# Minibinder mutations along the strands of an SsgA family protein

The binder covers a surface made mostly of β-strands on a Streptomyces SsgA family sporulation and cell division regulator. Exposed backbone and hydrophobic side chains lie there among arginines and aspartates.

Target sequence: MDERAPVDLIHLSDGEDVSLVLRAVGPPGVLLGPIRAECLIRADFVQARLDTHIWPDLLDEWEEALARLGAGEDAGWAQGGRGLRLYFHPSDSGRLSLSVHDPDRLTVALGLEPPPQWIEEHEIRLRRMREVYGES

Starting minibinder, 87 residues: SPTLEIIGGEKLIVTFDDDSTVEVDLKNAEKDNKELLELAKKLSDEELVKDLSDKYVFIKSKYGKYDYYVFSDKEGNKYFIQTPRKN

In silico complex, binder last:
Amino acid sequence: MDERAPVDLIHLSDGEDVSLVLRAVGPPGVLLGPIRAECLIRADFVQARLDTHIWPDLLDEWEEALARLGAGEDAGWAQGGRGLRLYFHPSDSGRLSLSVHDPDRLTVALGLEPPPQWIEEHEIRLRRMREVYGES
Amino acid sequence: SPTLEIIGGEKLIVTFDDDSTVEVDLKNAEKDNKELLELAKKLSDEELVKDLSDKYVFIKSKYGKYDYYVFSDKEGNKYFIQTPRKN
Repeated sequence: MDERAPVDLIHLSDGEDVSLVLRAVGPPGVLLGPIRAECLIRADFVQARLDTHIWPDLLDEWEEALARLGAGEDAGWAQGGRGLRLYFHPSDSGRLSLSVHDPDRLTVALGLEPPPQWIEEHEIRLRRMREVYGES
Repeated sequence: SPTLEIIGGEKLIVTFDDDSTVEVDLKNAEKDNKELLELAKKLSDEELVKDLSDKYVFIKSKYGKYDYYVFSDKEGNKYFIQTPRKN
């Protein structure tokens, strides 16, 4: 069924007004090309929808970024070329600072307290992204 | 071409060539806050993220001759700063 819910590689929300979502919106099966995606940013005073792409070879780099974040380290994830750069700065308080750098358009910085198991949840999301859009 | 509009001093709308959009609510935003202006002039984006994100949500956009910064603190106060673009 091609009409299933969209696959979000990143879905960070504080359950209130602040969220960052990186959502695949293109069809699966595009060989050797990037996955068409959108980045959705919401805060109390801002709403943004940024067209972007997810390059499949960067999924391994996202996995490495999640491992660093699980260890309490800063992590960056850049989607080369015209893709977004994401930067994450966890704190001891459980608060996560993050920024979205769109080199041609804008930088947005957000802070939020993600759910306690957000790293594990995003590892599941990565597995699902690979299942839907990955090569066998 | 990208377009940038400030509608009635209440809303900043930026639309890019690929139909990406940013919409910012500027209602009741304090303009010309000198302390935040000095921070925006001195700090890189990375420093702003690290220095402010525990206290503020912010957006920065470059367009034409200006940098535009919008900050919101944890109490909901908003600030709008337009400054000549850095080199």

All structures and outcomes here are predictions from a model, untested in the laboratory. Each candidate is compared with the baseline, the best design so far, and its mutations carry forward only if it becomes the new baseline.

## T21D and K50M

What happens with aspartate in the binder's strand 3 and methionine in helix 2?

Result: The pair is predicted to weaken binding. Asp21 keeps threonine's backbone hydrogen bond to target Arg49 and adds a salt bridge, while Met50 reaches target Ala109. These apparently useful contacts do not explain the decline.

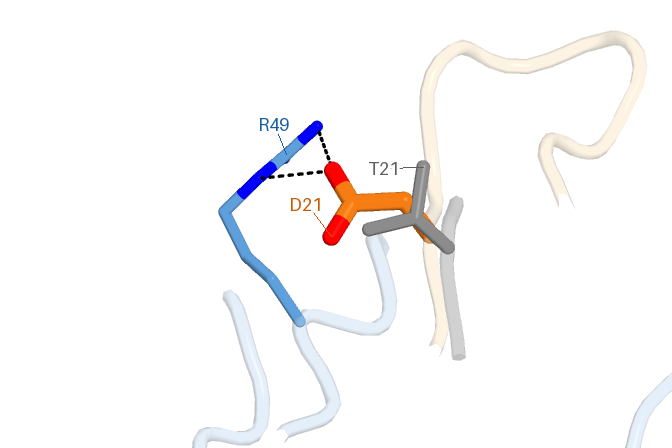
T21D beside target Arg49, with the old side chain gray, the new one orange and the target residue blue. Here and below, any dashes link polar atoms that lie close in one sampled model; the description keeps to bonds found in a majority of the models.

## T21Q and I59D

How does glutamine at binder position 21 fare alongside aspartate in strand 4?

Result: By the model, this candidate is far less likely to bind. It has no reliable placement on the target. Ile59 originally lies near target Val46, Leu106 and Val108, where a charge may be costly, though the two mutations are not separated.

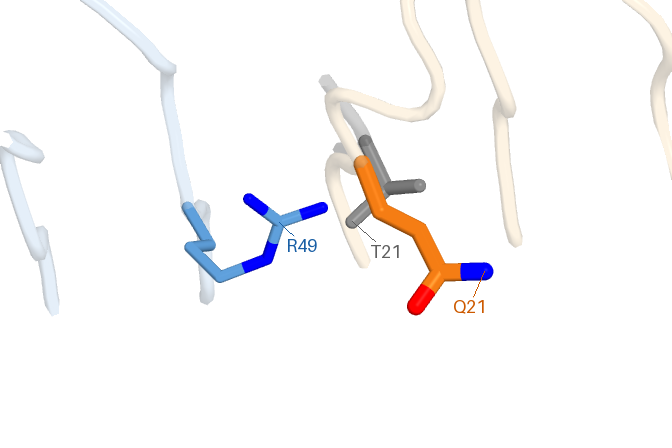
T21Q with target Arg49.

## I59S and K78H

What about serine at binder position 59, with histidine in strand 6?

Result: Binding is predicted to diminish sharply. The model cannot place the binder with confidence. Lys78 originally rests against target Phe45, so its replacement may matter, but both candidates with a polar residue at 59 fare badly, suggesting that this site needs a hydrophobic one.

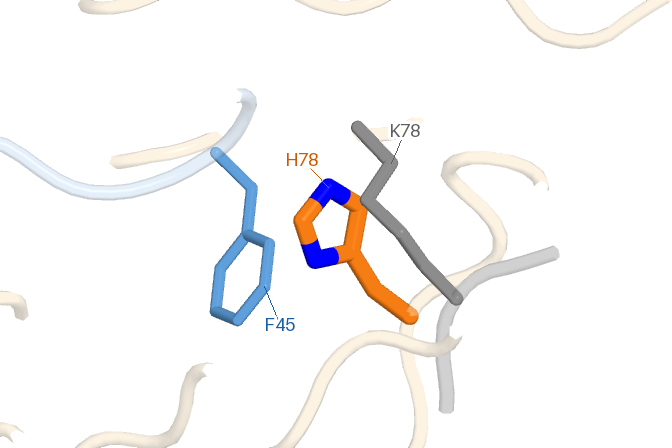
K78H near target Phe45, with the variant laid onto the baseline's pose.

## F16Q and D18R

What follows from glutamine in strand 2 and a charge reversal in the next loop?

Result: Together they are predicted to be harmful. Gln16, like phenylalanine, lies against target Arg105. Arg18 escapes aspartate's repulsion from target Asp51 but forfeits the salt bridge to Arg105, a loss that may outweigh new contacts from binder Leu52 and Asp54.

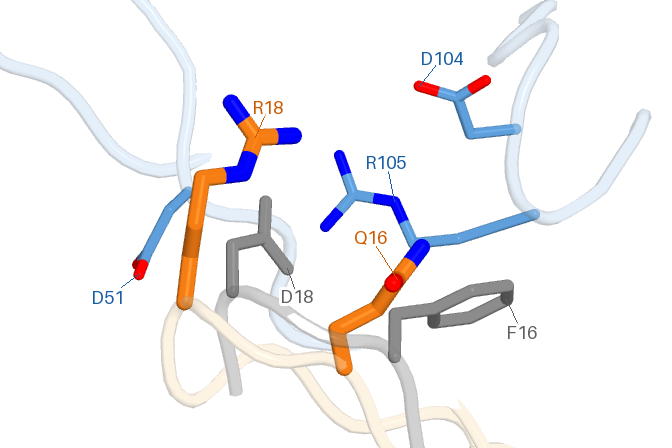
F16Q and D18R with target Asp51, Asp104 and Arg105.

## K50Y and K62M

What if lysines in helix 2 and strand 4 become tyrosine and methionine?

Result: This is predicted to weaken binding greatly. No dependable bound arrangement emerges. In the baseline, Lys50 only grazes target Asp74, Tyr87 and His89, and Lys62 only brushes target Arg105, so the contacts leave the drop unexplained.

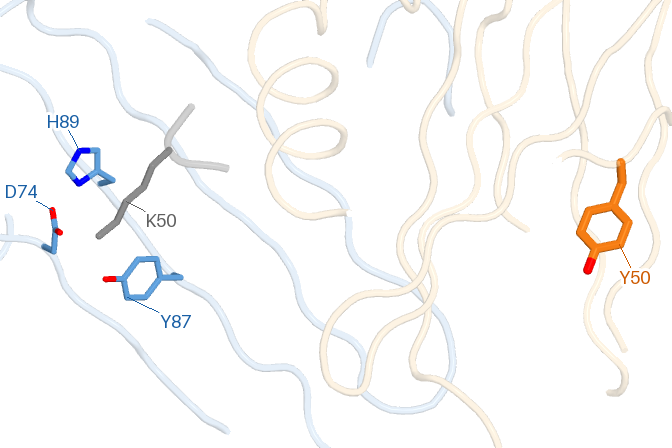
K50Y near target Asp74, Tyr87 and His89, with the variant laid onto the baseline's pose.

## D19G and V49T

How do glycine in strand 3 and threonine in helix 2 compare with the baseline?

Result: They are predicted to be harmless, without a clear gain. Gly19 preserves the hydrogen bond to target Arg49, which uses the binder's backbone and needs no side chain. Thr49 loses valine's marginal contacts around target Ser99, while binder Phe58 gains one with target Thr107.

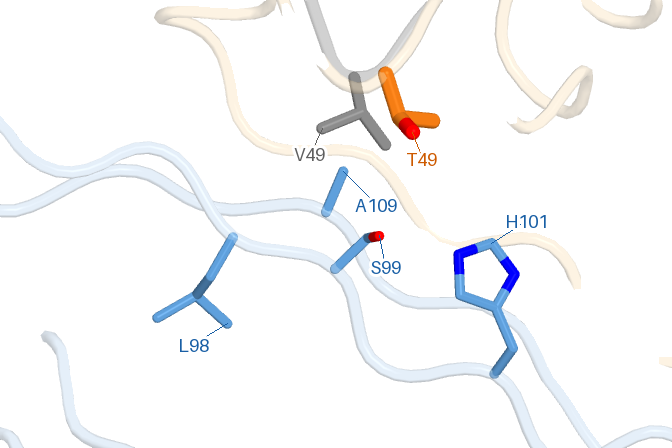
V49T with target Leu98, Ser99, His101 and Ala109.

## D18E, K50Y and K60H

What does tyrosine in helix 2 do alongside a longer loop acid and histidine in strand 4?

Result: Predicted binding is about unchanged. Glu18 loses the salt bridge to target Arg105, while His60 forms a backbone hydrogen bond with target Thr107, perhaps compensating. Tyr50 stays peripheral, and its tolerance here casts suspicion on K62M in the earlier pair.

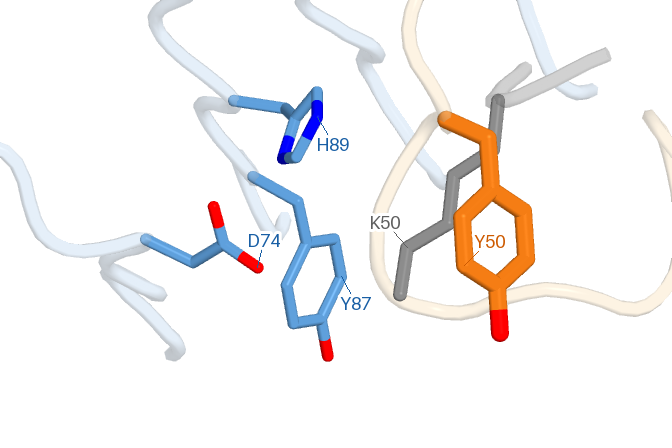
K50Y with target Asp74, Tyr87 and His89.

## K74L and K78Y

What comes of leucine in a binder loop and tyrosine in strand 6?

Result: The combination is predicted to be very harmful. Tyr78 still meets target Phe45, and Leu74 comes just within reach of target Arg95. However, the binder moves, and its Val22 leaves target Ala48. The bulky ring may disturb the fit, but neither mutation is tested alone.

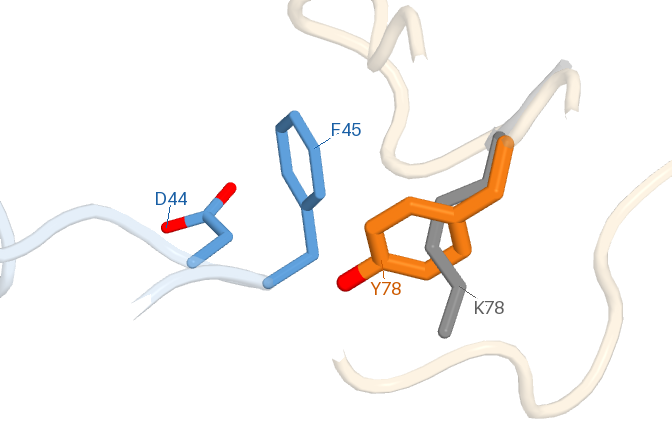
K78Y beside target Asp44 and Phe45.

## F16Q and D51K

How does glutamine in strand 2 fare with a charge reversal in helix 2?

Result: This pair is predicted to boost binding greatly and becomes the baseline. Gln16 remains against target Arg105, and binder position 51 has no lasting contact before or after. Strand 4 engages more closely, with Val57 meeting target Leu110, and Phe58 and Lys60 meeting target Thr107, although binder Val22 and Lys78 lose contacts. The benefit may therefore be indirect, and neither mutation can take sole credit.

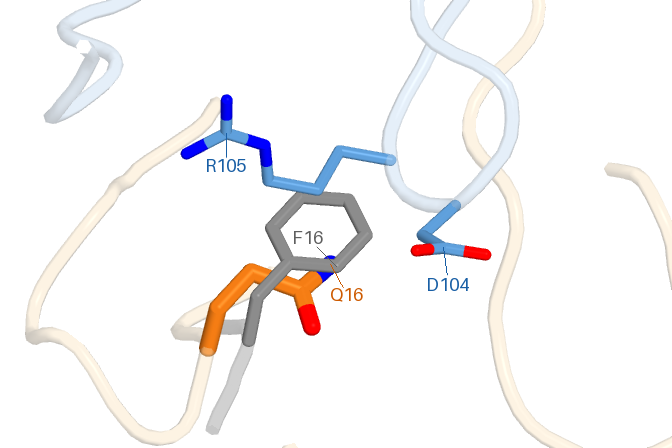
F16Q with target Asp104 and Arg105.

## D18Y and F58L

What if the binder's loop gains an aromatic ring while strand 4 gives one up?

Result: The model finds binding much less likely. Tyr18 cannot keep the salt bridge to target Arg105. Phe58 lies against target Thr107 and Ala109 and bonds to the latter's backbone, whereas Leu58 hardly reaches them. The binder also changes position and loses hydrogen bonds, suggesting that both patches loosen.

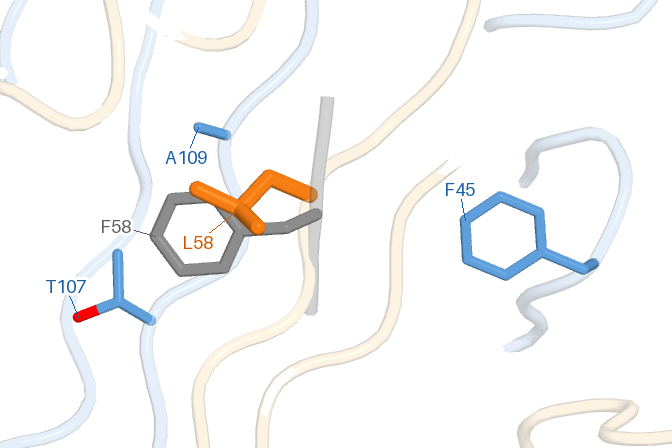
F58L with target Phe45, Thr107 and Ala109.

## Q16E, D25F and E46W

What is the effect of an acid in strand 2, with aromatics in strand 3 and helix 2?

Result: These mutations are predicted to diminish binding severely. Glu16 stays against target Arg105, and Phe25 keeps its hold on target Phe45 while adding Gln47. Trp46 trades a salt bridge to target Arg85 and contact with His101 for the surface around His89 and Ser99. Binder Lys60 and Lys62 lose contacts, so the added bulk may pry strand 4 away.

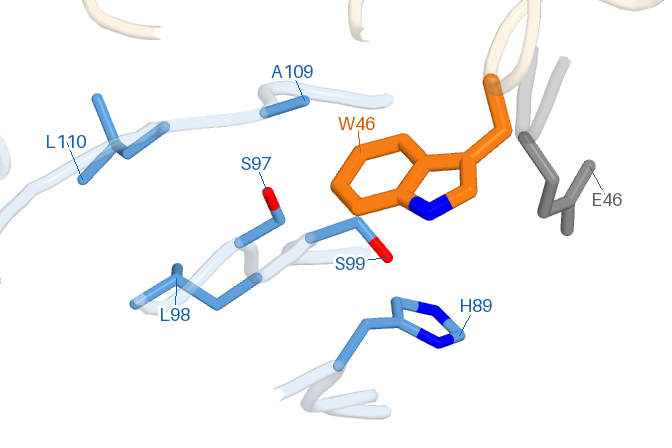
E46W near target His89, Ser97, Leu98 and Ser99, with the old binder laid onto the new pose.

## F58Y and S61E

How does strand 4 respond to an extra hydroxyl and a negative charge?

Result: Predicted binding weakens a great deal. Tyr58 retains target Ala109 but loses Thr107, and binder Glu46 loses its salt bridge. Where serine only skims target Arg105, Glu61 meets target Leu106, plausibly a poor neighbor for a charge.

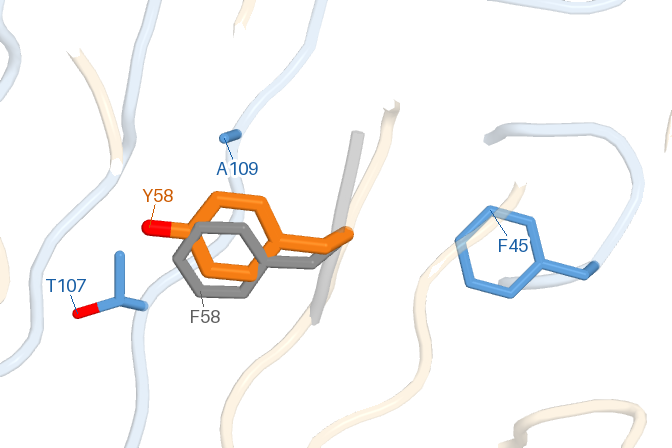
F58Y with target Phe45, Thr107 and Ala109.

## D18E, D19K and F58I

What happens when both aspartates at the entrance to strand 3 change, along with strand 4's phenylalanine?

Result: The trio is predicted to be highly harmful. Glu18 gives up the salt bridge to target Arg105, and Lys19 loses the bond to target Arg49 while approaching the like charge of target Arg36. Ile58 keeps target Ala109 but loses Thr107. All three replacements of Phe58 accompany large declines, suggesting that its shape matters, though each comes with other mutations.

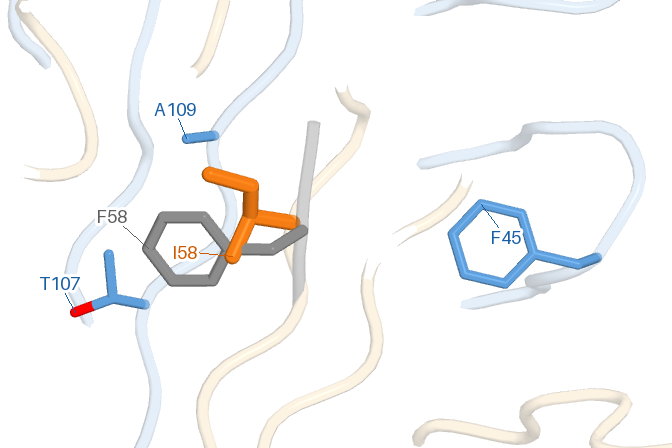
F58I with target Phe45, Thr107 and Ala109.

## D19G, V57S and S61I

What does glycine in strand 3 do when strand 4 takes serine at 57 and isoleucine at 61?

Result: This candidate is predicted to strengthen binding and becomes the baseline. Gly19 keeps the backbone bond to target Arg49. Ser57 retains target Phe45 and Leu110 but loses Ala109, and Ile61 lightly touches target Arg105 and Leu106. Binder Val22 and Ile59 now meet target Ala48 and Phe45, respectively. That hydrophobic packing may outweigh the losses, which include binder Glu46's salt bridge and Phe58's contact with target Thr107.

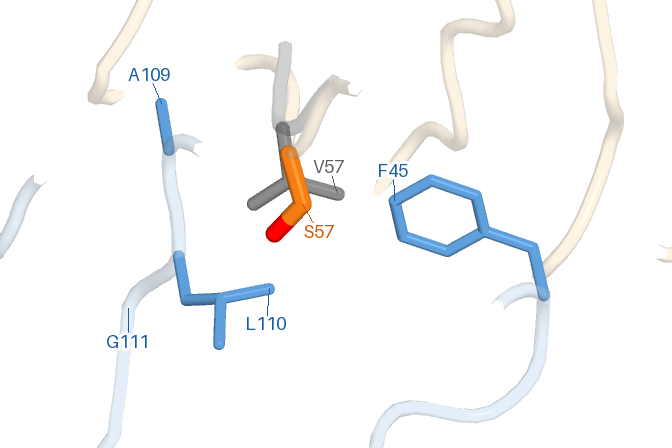
V57S with target Phe45, Ala109, Leu110 and Gly111.

## D45T and V49R

What about threonine and arginine on the target-facing side of helix 2?

Result: By the model, binding is about as likely as before. Thr45 stays against target Thr107 without aspartate's hydrogen bond, and Arg49 reaches target His89 in place of Ser99. These two helix positions appear to tolerate different chemistry.

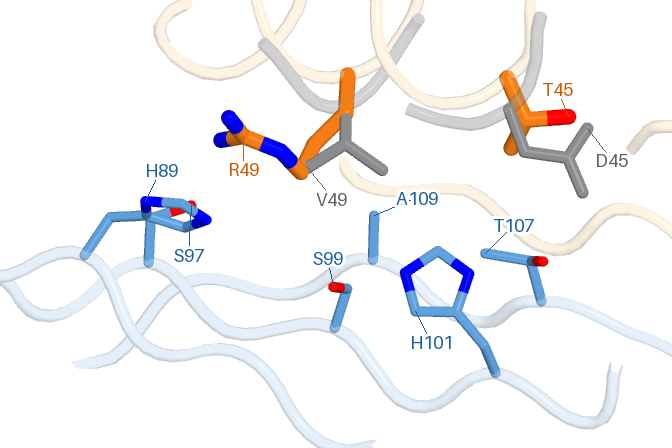
V49R and D45T with target His89, Ser99 and Thr107.

## Q16F and I59V

What if phenylalanine returns to strand 2 and the binder's Ile59 shrinks to valine?

Result: The changes are predicted to be harmless but bring no advantage. Phe16 contacts target Arg105 as glutamine does, hinting that Gln16 is not essential. Val59 keeps target Phe45 and Val108 and adds Val46, consistent with a need for hydrophobic character there.

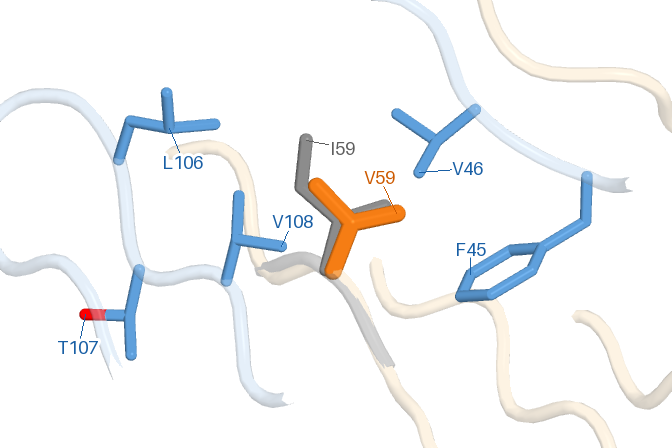
I59V with target Phe45, Val46 and Val108.

## Q16W, I61F and K78E

How do aromatics in strands 2 and 4 fare with a charge reversal in strand 6?

Result: Predicted binding holds about steady. Trp16 adds target Leu106 to its contact with Arg105, while Phe61 and Glu78 stay at the fringe like their predecessors. Binder Phe58 regains target Thr107 and binder Lys62 loses contacts with target Pro103 and Arg105, so gains and losses may cancel.

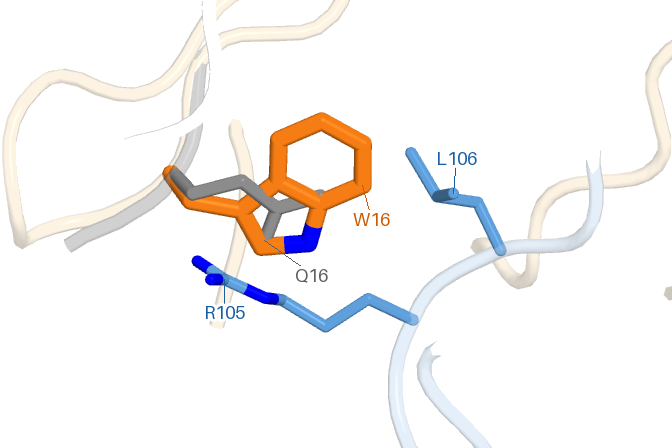
Q16W with target Arg105 and Leu106.

## What the target wants from a binder

The best design carries F16Q, D19G, D51K, V57S and S61I, and is predicted to bind far better than the start.

Final sequence: SPTLEIIGGEKLIVTQDDGSTVEVDLKNAEKDNKELLELAKKLSDEELVKKLSDKYSFIKIKYGKYDYYVFSDKEGNKYFIQTPRKN

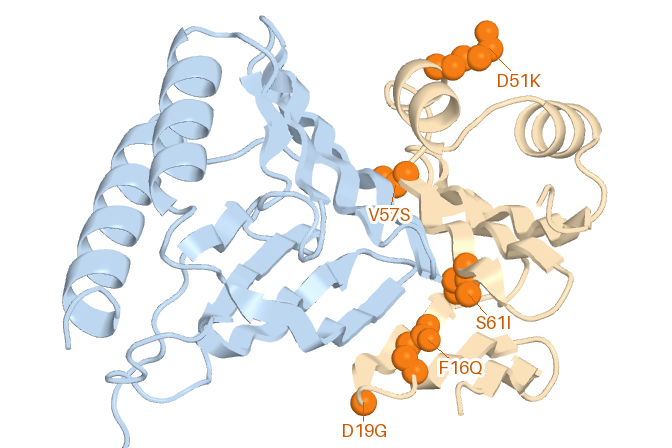
The final complex, with the target pale blue, the binder pale orange and side chains that differ from the start as orange spheres.

The predictions favor backbone pairing along two stretches. In strand 3, binder Thr21, Glu23 and Asp25 pair with target Arg49, Gln47 and Phe45. In strand 4, binder Phe58, Lys60 and Lys62 pair with target Ala109, Thr107 and Arg105.

Side-chain preferences are inferences, because every candidate combines mutations. The model favors isoleucine or valine at binder position 59, which joins Ser57, Val70 and Ser72 around target Phe45. It also favors keeping the binder's Phe58 against target Ala109, and its Asp18 and Lys62 beside target Arg105. Binder position 16 accepts glutamine or an aromatic, 19 accepts glycine, and 61 accepts large hydrophobic residues.

The predictions argue against polar residues at binder position 59 and substitutes for Phe58. More tentatively, they disfavor lysine at 19, tryptophan at 46, glutamate at 61 and tyrosine at 78. An added local contact seems to count for little if the paired strands lose their fit.